Scientist: The site on our target, a bacterial carrier domain-containing protein, is largely helical and mixes greasy methionines and valines with charged side chains. How does an antibody Fv cover the former while accommodating the latter?

The target sequence is: MTRDRIFNIIVQNTCVVIPELEGHSFVETDRLADLGANSMDRAEIVMMTLESLSLKIPLIELVSAKNIGKLADLLHEKHQST

The starting Fv is: VH: QVQLVQSGAEVKKPGASVKVSCKASGYTFTDHFMHWVRQAPGQGLEWVGWISLKRGITFYAQKFRGRVTMTRDTSISTAYMELSRLRSDDTAVYYCARTTNIGGYSFIDYWGRGTLVTVSS VL: QAVLTQPPSVSGAPGQRVTISCTGSSSNMGDDNDVHWYQQLPGTAPKLLIYGNNNRPSGVPDRFSGSKSGTSASLAITGLQAEDEADYYCQSSPSFLLYLVFGGGTQLTVL

Structure prediction before any mutation:
Amino acid sequence: MTRDRIFNIIVQNTCVVIPELEGHSFVETDRLADLGANSMDRAEIVMMTLESLSLKIPLIELVSAKNIGKLADLLHEKHQST
Amino acid sequence: QVQLVQSGAEVKKPGASVKVSCKASGYTFTDHFMHWVRQAPGQGLEWVGWISLKRGITFYAQKFRGRVTMTRDTSISTAYMELSRLRSDDTAVYYCARTTNIGGYSFIDYWGRGTLVTVSS
Amino acid sequence: QAVLTQPPSVSGAPGQRVTISCTGSSSNMGDDNDVHWYQQLPGTAPKLLIYGNNNRPSGVPDRFSGSKSGTSASLAITGLQAEDEADYYCQSSPSFLLYLVFGGGTQLTVL
């Protein structure tokens, strides 16, 4: 699965959790917190995305991802290691 | 008024399973997450995991993955935690704890009274 | 499991000020991690005392206050009272995942 498809899955799940963002033009440097996602929203988005990727990884490894671009990079790396 | 009413104390043998319930009242159940936190006798607090009450999504601490299942029934505003393959070191008080969001902070604002689970042969 | 470092015990006389420290790493107590505090009276469940580093919920006396600087947080209790005798826990989480990290707890004795 390409890194860009993973980015799009993150965006799709974000819009499920926060429907108000459906018209937003997502960029690599977007921070979910800046887009209005509280910690509960961010936890749901991440868990939905991991389910979509069939990833079973230690989630503490994701805390370094500060924006959705870095999250996509990290998940792409983990997905290729499976 | 927010209330979290937990099921009663349980005594179990090693290898058994236990299911603890937490019935919520006084608020919109699905607007919150529920954490489960345990405390062994004379010890500190240990996080077990959380469940999104709206979506049923779960996240478990690594130590409990494979042995714990968290569920909820939104029709009766009740969360559940089931722990299998019990060992004597699972003896603890198990708390449900509501997560809320205020001012951009997410935190536990209310705790249940706890359910003592004793595992002994 | 990761544990934040708290002193095992602190003590103070009625009317005095005490502080309880809570120290972690950059990964669990960094700039993106908020700290919450809970009071646990003997034989009872924990109760929220401070959230988001320094916010006091309704019903908590203003003699309780919190602060955070770097990878260290502090709970201050002024005008110490006998009913403050309890265990105190700090808790952090990555702002991102609601993964909870608790401190080991501090037993406060009022002399």
């Amino acid at each position: 699965m390409t890194r860009d498809r993973i980015f799009n899955i993150i965006v799709q799940n974000t819009c499920v959790v926060i429907p108000e963002l459906e018209g937003h033009s997502f960029v690599e440097t977007d921070r979910l917190a800046d887009l209005g996602a509280n910690s509960m929203d961010r936890a749901e988005i991440v868990m939905m995305t991991l389910e979509s990727l069939s990833l079973k990884i230690p989630l503490i490894e994701l805390v370094s991802a500060k924006n959705i671009g870095k999250l996509a990079d990290l998940l792409h790396e983990k997905h290729q290691s499976t | 008024q927010v209330q979290l009413v937990q099921s009663g104390a349980e005594v179990k043998k090693p290898g058994a399973s236990v299911k603890v319930s937490c019935k919520a009242s006084g608020y919109t159940f699905t607007d919150h997450f529920m954490h489960w936190v345990r405390q062994a006798p004379g010890q500190g607090l240990e996080w077990v995991g959380w469940i999104s009450l709206k979506r049923g999504i779960t996240f478990y601490a690594q130590k409990f993955r494979g042995r714990v299942t968290m569920t909820r029934d939104t029709s009766i505003s009740t969360a559940y935690m089931e722990l299998s393959r019990l060992r004597s070191d699972d003896t603890a008080v198990y708390y449900c704890a509501r997560t809320t969001n205020i001012g951009g902070y997410s935190f536990i604002d209310y705790w249940g009274r706890g359910t003592l689970v004793t595992v002994s042969s | 499991q990761a544990v934040l470092t708290q002193p095992p015990s602190v003590s103070g006389a009625p009317g005095q000020r005490v502080t309880i420290s809570c120290t972690g790493s950059s990964s669990n107590m960094g700039d993106d991690n908020d700290v919450h505090w809970y009071q646990q009276l003997p034989g009872t469940a924990p109760k929220l005392l401070i959230y988001g580093n320094n916010n006091r919920p309704s019903g908590v006396p203003d003699r309780f206050s919190g602060s955070k600087s770097g990878t260290s947080a502090s709970l201050a209790i002024t005008g110490l009272q006998a009913e403050d005798e309890a265990d105190y826990y700090c808790q952090s989480s990555p702002s991102f995942l609601l993964y909870l990290v608790f401190g080991g707890g501090t037993q406060l004795t009022v002399l």

Colleague: The structures and binding effects we discuss are all predicted, not measured. Numbering runs sequentially along each chain, and VH or VL marks the antibody's residues.

Scientist: In the first round, is VH I57L harmful or helpful to the complex?

Colleague: Neither; it is predicted to be roughly neutral. VH Ile57 in CDR-H2 rests against target Met47 and Met48, whereas leucine only grazes them, along with Glu44 and Glu51. The starting design remains the template, the best design so far, on which each round builds.

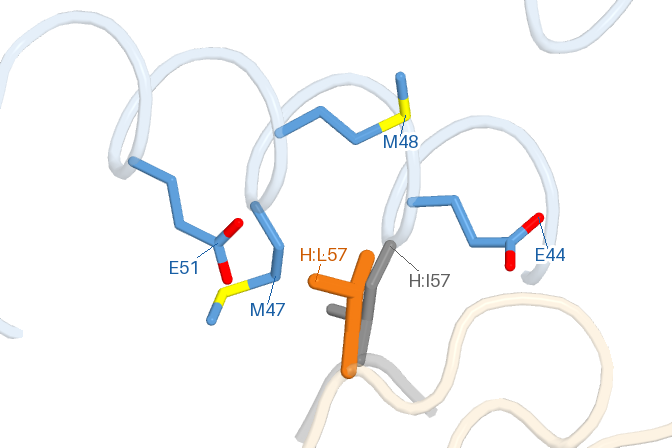
VH I57L, with the old side chain gray, the new one orange, and target Glu44, Met47, Met48 and Glu51 blue. In every panel, a dashed line is a polar contact in that particular model; the discussion ignores those that don't recur across predictions.

Scientist: What consequence does VH F33V have for binding?

Colleague: Predicted binding becomes much weaker. VH Phe33 in CDR-H1 lies against target Met40 and Glu44. The variant has no reliable modelled placement, so I can only infer that valine is too short to replace the ring.

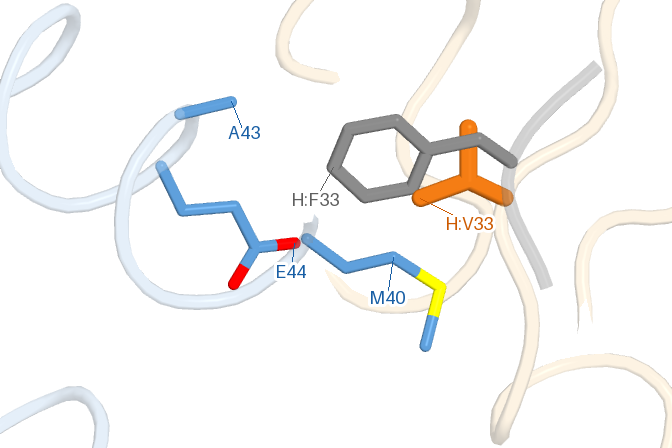
VH F33V beside target Met40, Ala43 and Glu44.

Scientist: Would VH F33L with VL S95N/L97I be expected to raise or lower binding?

Colleague: Lower it sharply, most likely. Besides removing that ring, this alters two CDR-L3 contacts: VL Ser95 makes backbone hydrogen bonds with target Ser39 and Arg42, and VL Leu97 touches target Val46 and Leu59. No dependable pose emerges, and the blame cannot be divided.

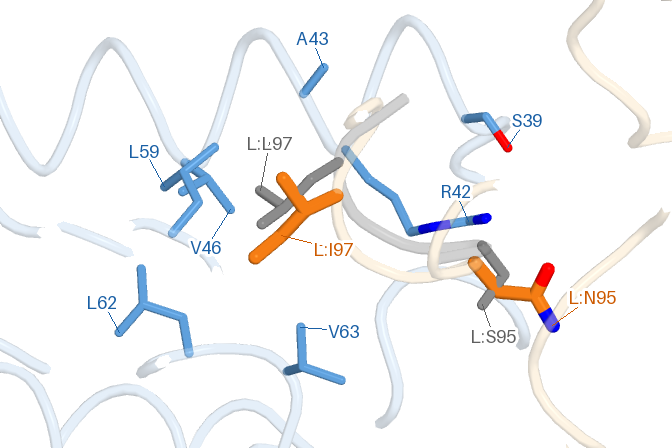
VL S95N/L97I near target Ser39, Arg42, Val46 and Leu59.

Scientist: Is VH F33L/S52K/N101M harmful or helpful?

Colleague: Very harmful, by prediction. In the template, VH Ser52 in CDR-H2 hydrogen-bonds to target Glu44, which VH Phe33 also touches, and VH Asn101 in CDR-H3 meets target Asn38. The variant cannot be placed with confidence, and any of the three substitutions could be responsible.

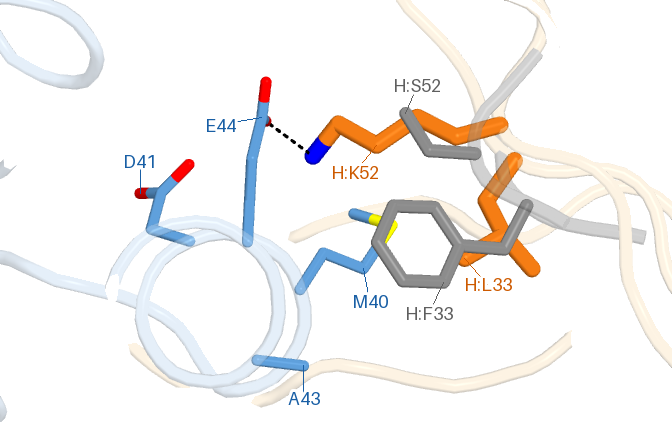
VH F33L/S52K near target Met40, Asp41, Ala43 and Glu44.

Scientist: What does VH S52R alone do to binding?

Colleague: Computed binding becomes far weaker. Arginine might seem a natural partner for target Glu44, yet no convincing complex forms. Serine's small hydroxyl probably fits where a long side chain cannot, even with a complementary charge.

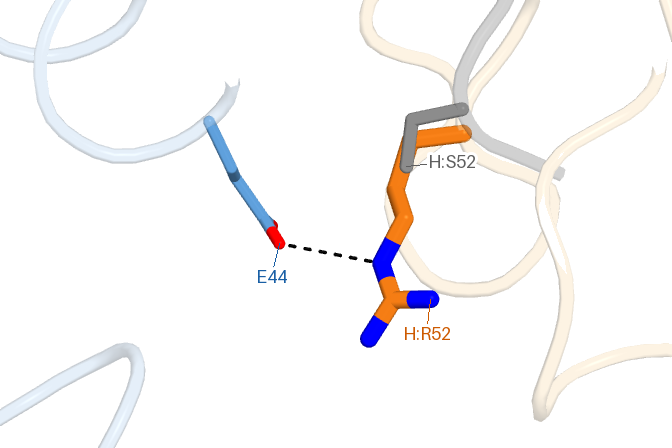
VH S52R beside target Glu44.

Scientist: Relative to the template, would VH R55F raise or lower binding?

Colleague: Raise it, the prediction says. VH Arg55 in CDR-H2 touches target Val17 and forms a salt bridge with Glu44. Phenylalanine gives up the bridge but touches both residues and adds target Val16 and Met48. Covering this nonpolar patch seems worth more than the ion pair. Elsewhere, VH Ser106 gains a hydrogen bond to target Ser39, and VL Leu97 reaches target Ala43. This becomes the template.

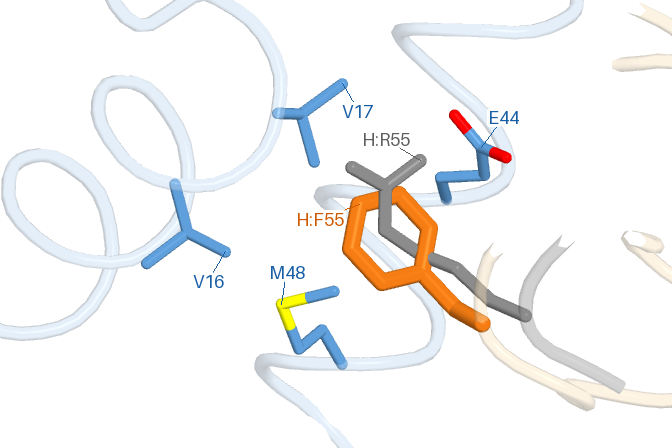
VH R55F among target Val16, Val17, Glu44 and Met48.

Scientist: Does VH S52D/T100S with VL D32T harm or help the complex?

Colleague: It is predicted to harm it badly, leaving no trustworthy pose. In the template, VH Thr100 only brushes target Met40, as VL Asp32 does target Lys66. I suspect VH Asp52, which would put a negative charge beside target Glu44, but this round does not isolate it.

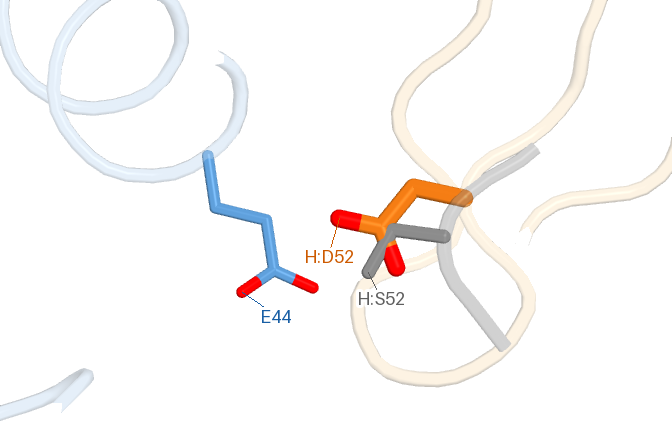
VH S52D beside target Glu44.

Scientist: What consequence does VH S52N have?

Colleague: Predicted binding becomes much weaker, again without a settled pose. Asparagine is neutral and can donate hydrogen bonds, so polarity alone seems insufficient. The bond to target Glu44 probably depends on serine's size and geometry.

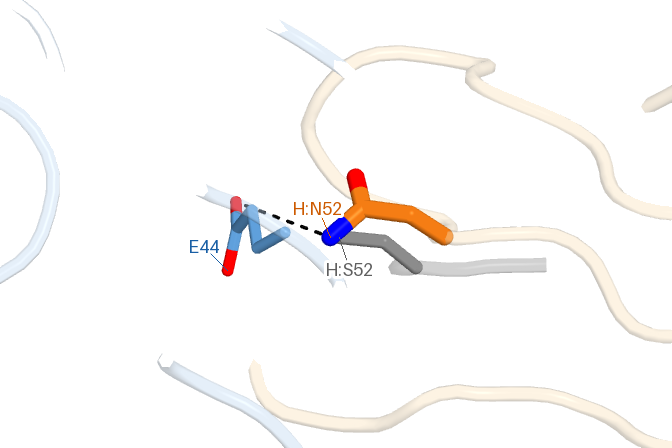
VH S52N beside target Glu44.

Scientist: Would VH N101D with VL F96I be expected to raise or lower binding?

Colleague: Raise it, most likely. VH Asp101 keeps asparagine's contact with target Asn38. In CDR-L3, VL Phe96 lies against target Arg42 and Val46, while isoleucine meets Val46 and Val63, a plausibly better match for an aliphatic side chain. Added contacts nearby include VH Phe33 with target Ala43 and VL Leu97 with target Met47. Neither substitution can claim the credit alone, and both enter the template.

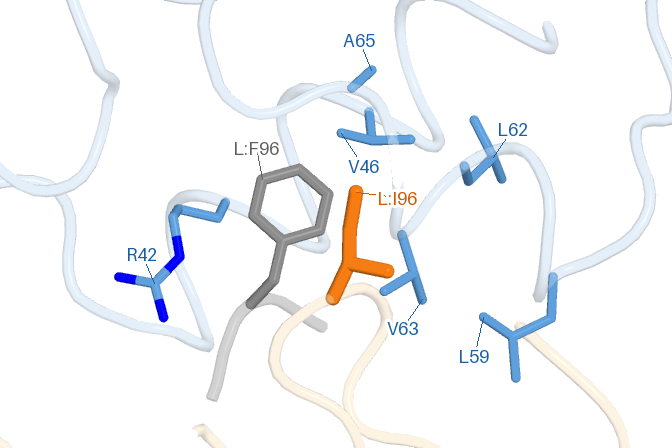
VL F96I near target Arg42, Val46, Leu62 and Val63.

Scientist: Is VH D101N/S106D with VL Y99Q harmful or helpful?

Colleague: Harmful, in the model. VH residue 101 trades its contact with target Asn38 for a hydrogen bond to Ser39. VH Asp106 keeps serine's bond to target Ser39, and VL Gln99, like tyrosine, touches target Leu59. These contacts do not explain the loss.

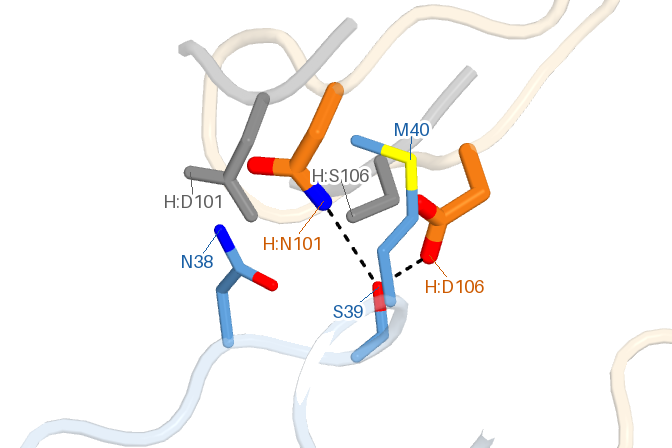
VH D101N/S106D near target Asn38, Ser39 and Met40.

Scientist: What does VH S106D do by itself?

Colleague: Predicted binding becomes far weaker. This CDR-H3 aspartate still hydrogen-bonds to target Ser39 and adds a salt bridge with Arg42. However, the antibody shifts, and VH Phe33 and Ser52 both lose hold of target Glu44. An attractive local interaction apparently costs more valuable ones elsewhere.

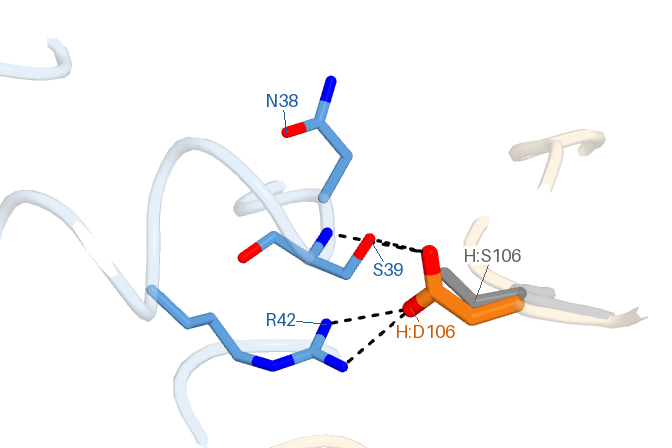
VH S106D near target Asn38, Ser39 and Arg42, with the old binder laid onto the new pose.

Scientist: Should we expect VH W50F with VL Y99W to raise or lower binding?

Colleague: Lower it greatly, most likely. VH Trp50 in CDR-H2 spans target Ala43 and Met47, whereas the smaller phenylalanine only skims Ala43. VL residue 99 moves from target Leu59 to Ile60, and VL Leu97 loses target Met47. Uncovering that methionine may be the cost, though either substitution could contribute.

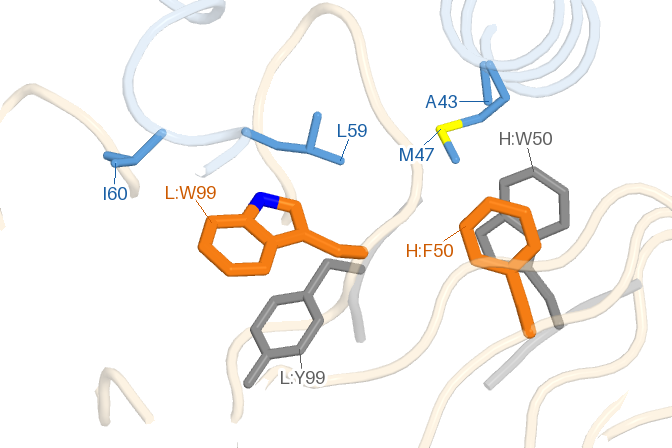
VH W50F and VL Y99W near target Ala43, Met47, Leu59 and Ile60.

Scientist: Is VH H32G/W50F/I57Y harmful or helpful?

Colleague: Very harmful, as computed. VH residue 32 hardly reaches target Met40 either way. VH Tyr57 keeps isoleucine's methionine contacts and adds a hydrogen bond to target Glu51, but VH Phe50 holds target Met47 without Ala43. VH Phe59 and VL Leu97 lose target Met47, and VL Tyr99 loses target Leu59. New hydrogen bonding seems not to repay the lost packing.

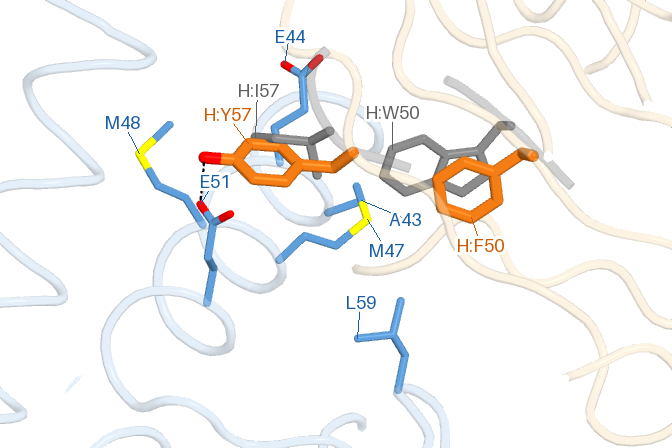
VH W50F/I57Y near target Ala43, Met47, Met48 and Glu51.

Scientist: What consequence does VH I57V/T99F/D101N have?

Colleague: Predicted binding becomes stronger, and all three join the template. Their partners are unchanged: VH Val57 meets target Met47 and Met48, VH Phe99 in CDR-H3 meets target Met40, and the restored VH Asn101 meets target Asn38. A ring may cover methionine better than threonine does, but the contacts do not single out a cause.

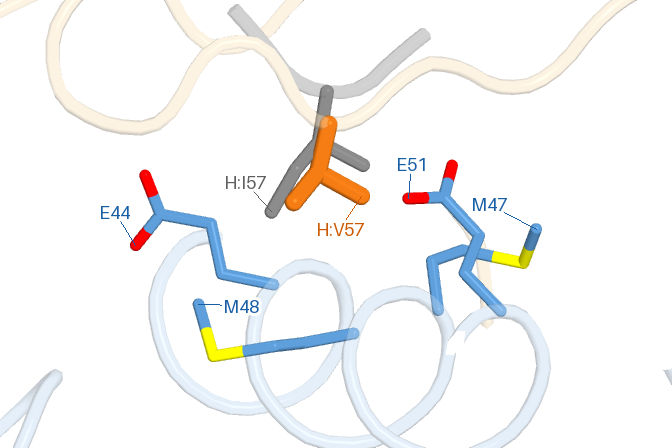
VH I57V near target Glu44, Met47, Met48 and Glu51.

Scientist: Would VH W50L/T58E be expected to raise or lower binding?

Colleague: Lower it steeply, most likely. VH Leu50 retains target Met47 but loses Ala43, and VH Glu58 lacks even threonine's faint touch on target Met47 and Glu51. VH Ser52, VH Phe59 and VL Ile96 also lose packing, perhaps because tryptophan's bulk supports the surrounding interface.

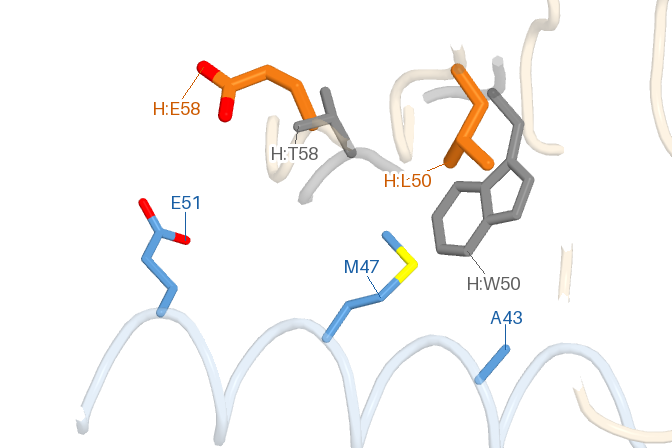
VH W50L/T58E near target Ala43, Met47 and Glu51.

Scientist: Is VH S52L/N101V/S106G harmful or helpful?

Colleague: Very harmful, by prediction. It removes the hydroxyls that bond to target Glu44 and Ser39, along with the amide beside target Asn38. With no credible pose to inspect, their shares in the loss remain unknown.

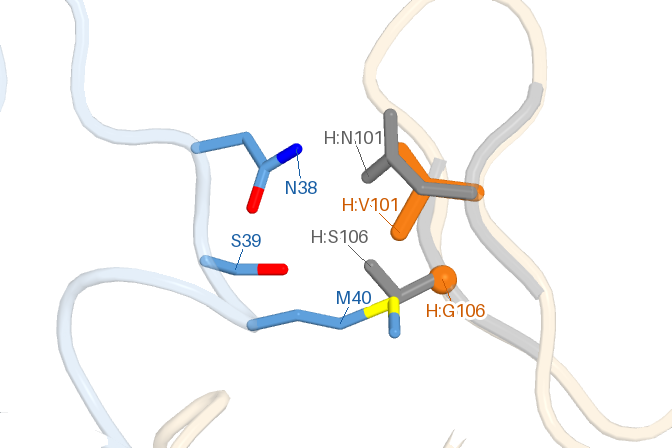
VH N101V/S106G near target Asn38, Ser39 and Met40, with the variant laid onto the earlier design's pose.

Scientist: Which design is best overall?

Colleague: The template carrying VH R55F/I57V/T99F and VL F96I. It is predicted to bind far better than the starting design, with a confidently modelled interface.

Its sequence is: VH: QVQLVQSGAEVKKPGASVKVSCKASGYTFTDHFMHWVRQAPGQGLEWVGWISLKFGVTFYAQKFRGRVTMTRDTSISTAYMELSRLRSDDTAVYYCARFTNIGGYSFIDYWGRGTLVTVSS VL: QAVLTQPPSVSGAPGQRVTISCTGSSSNMGDDNDVHWYQQLPGTAPKLLIYGNNNRPSGVPDRFSGSKSGTSASLAITGLQAEDEADYYCQSSPSILLYLVFGGGTQLTVL

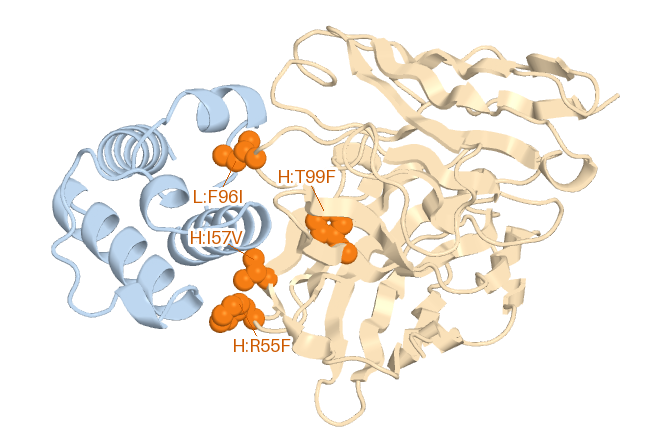
The whole final complex, with the target pale blue, the binder pale orange, and side chains that differ from the start as orange spheres.

Scientist: So what does this target want from a binder?

Colleague: The predictions favor broad nonpolar cover around a few small polar contacts. Aromatic rings supply much of it: VH Phe33 and Phe99 on target Met40, VH Trp50 and Phe59 on target Met47, and VH Phe55 on target Val16, Val17 and Met48. Aliphatic side chains complete it, with VH Val57 on target Met47 and Met48, and VL Ile96, Leu97 and Leu98 on target Leu62, Val46 and Met40, respectively. Serine suits VH 52 and 106, bonding to target Glu44 and Ser39.

They disfavor shrinking VH Phe33, enlarging VH Ser52 and placing aspartate at VH 106. Replacing VH Trp50 also looks costly, though that evidence comes only from combined substitutions. Here, they favor preserving the existing fit over adding a salt bridge or hydrogen bond that disturbs it.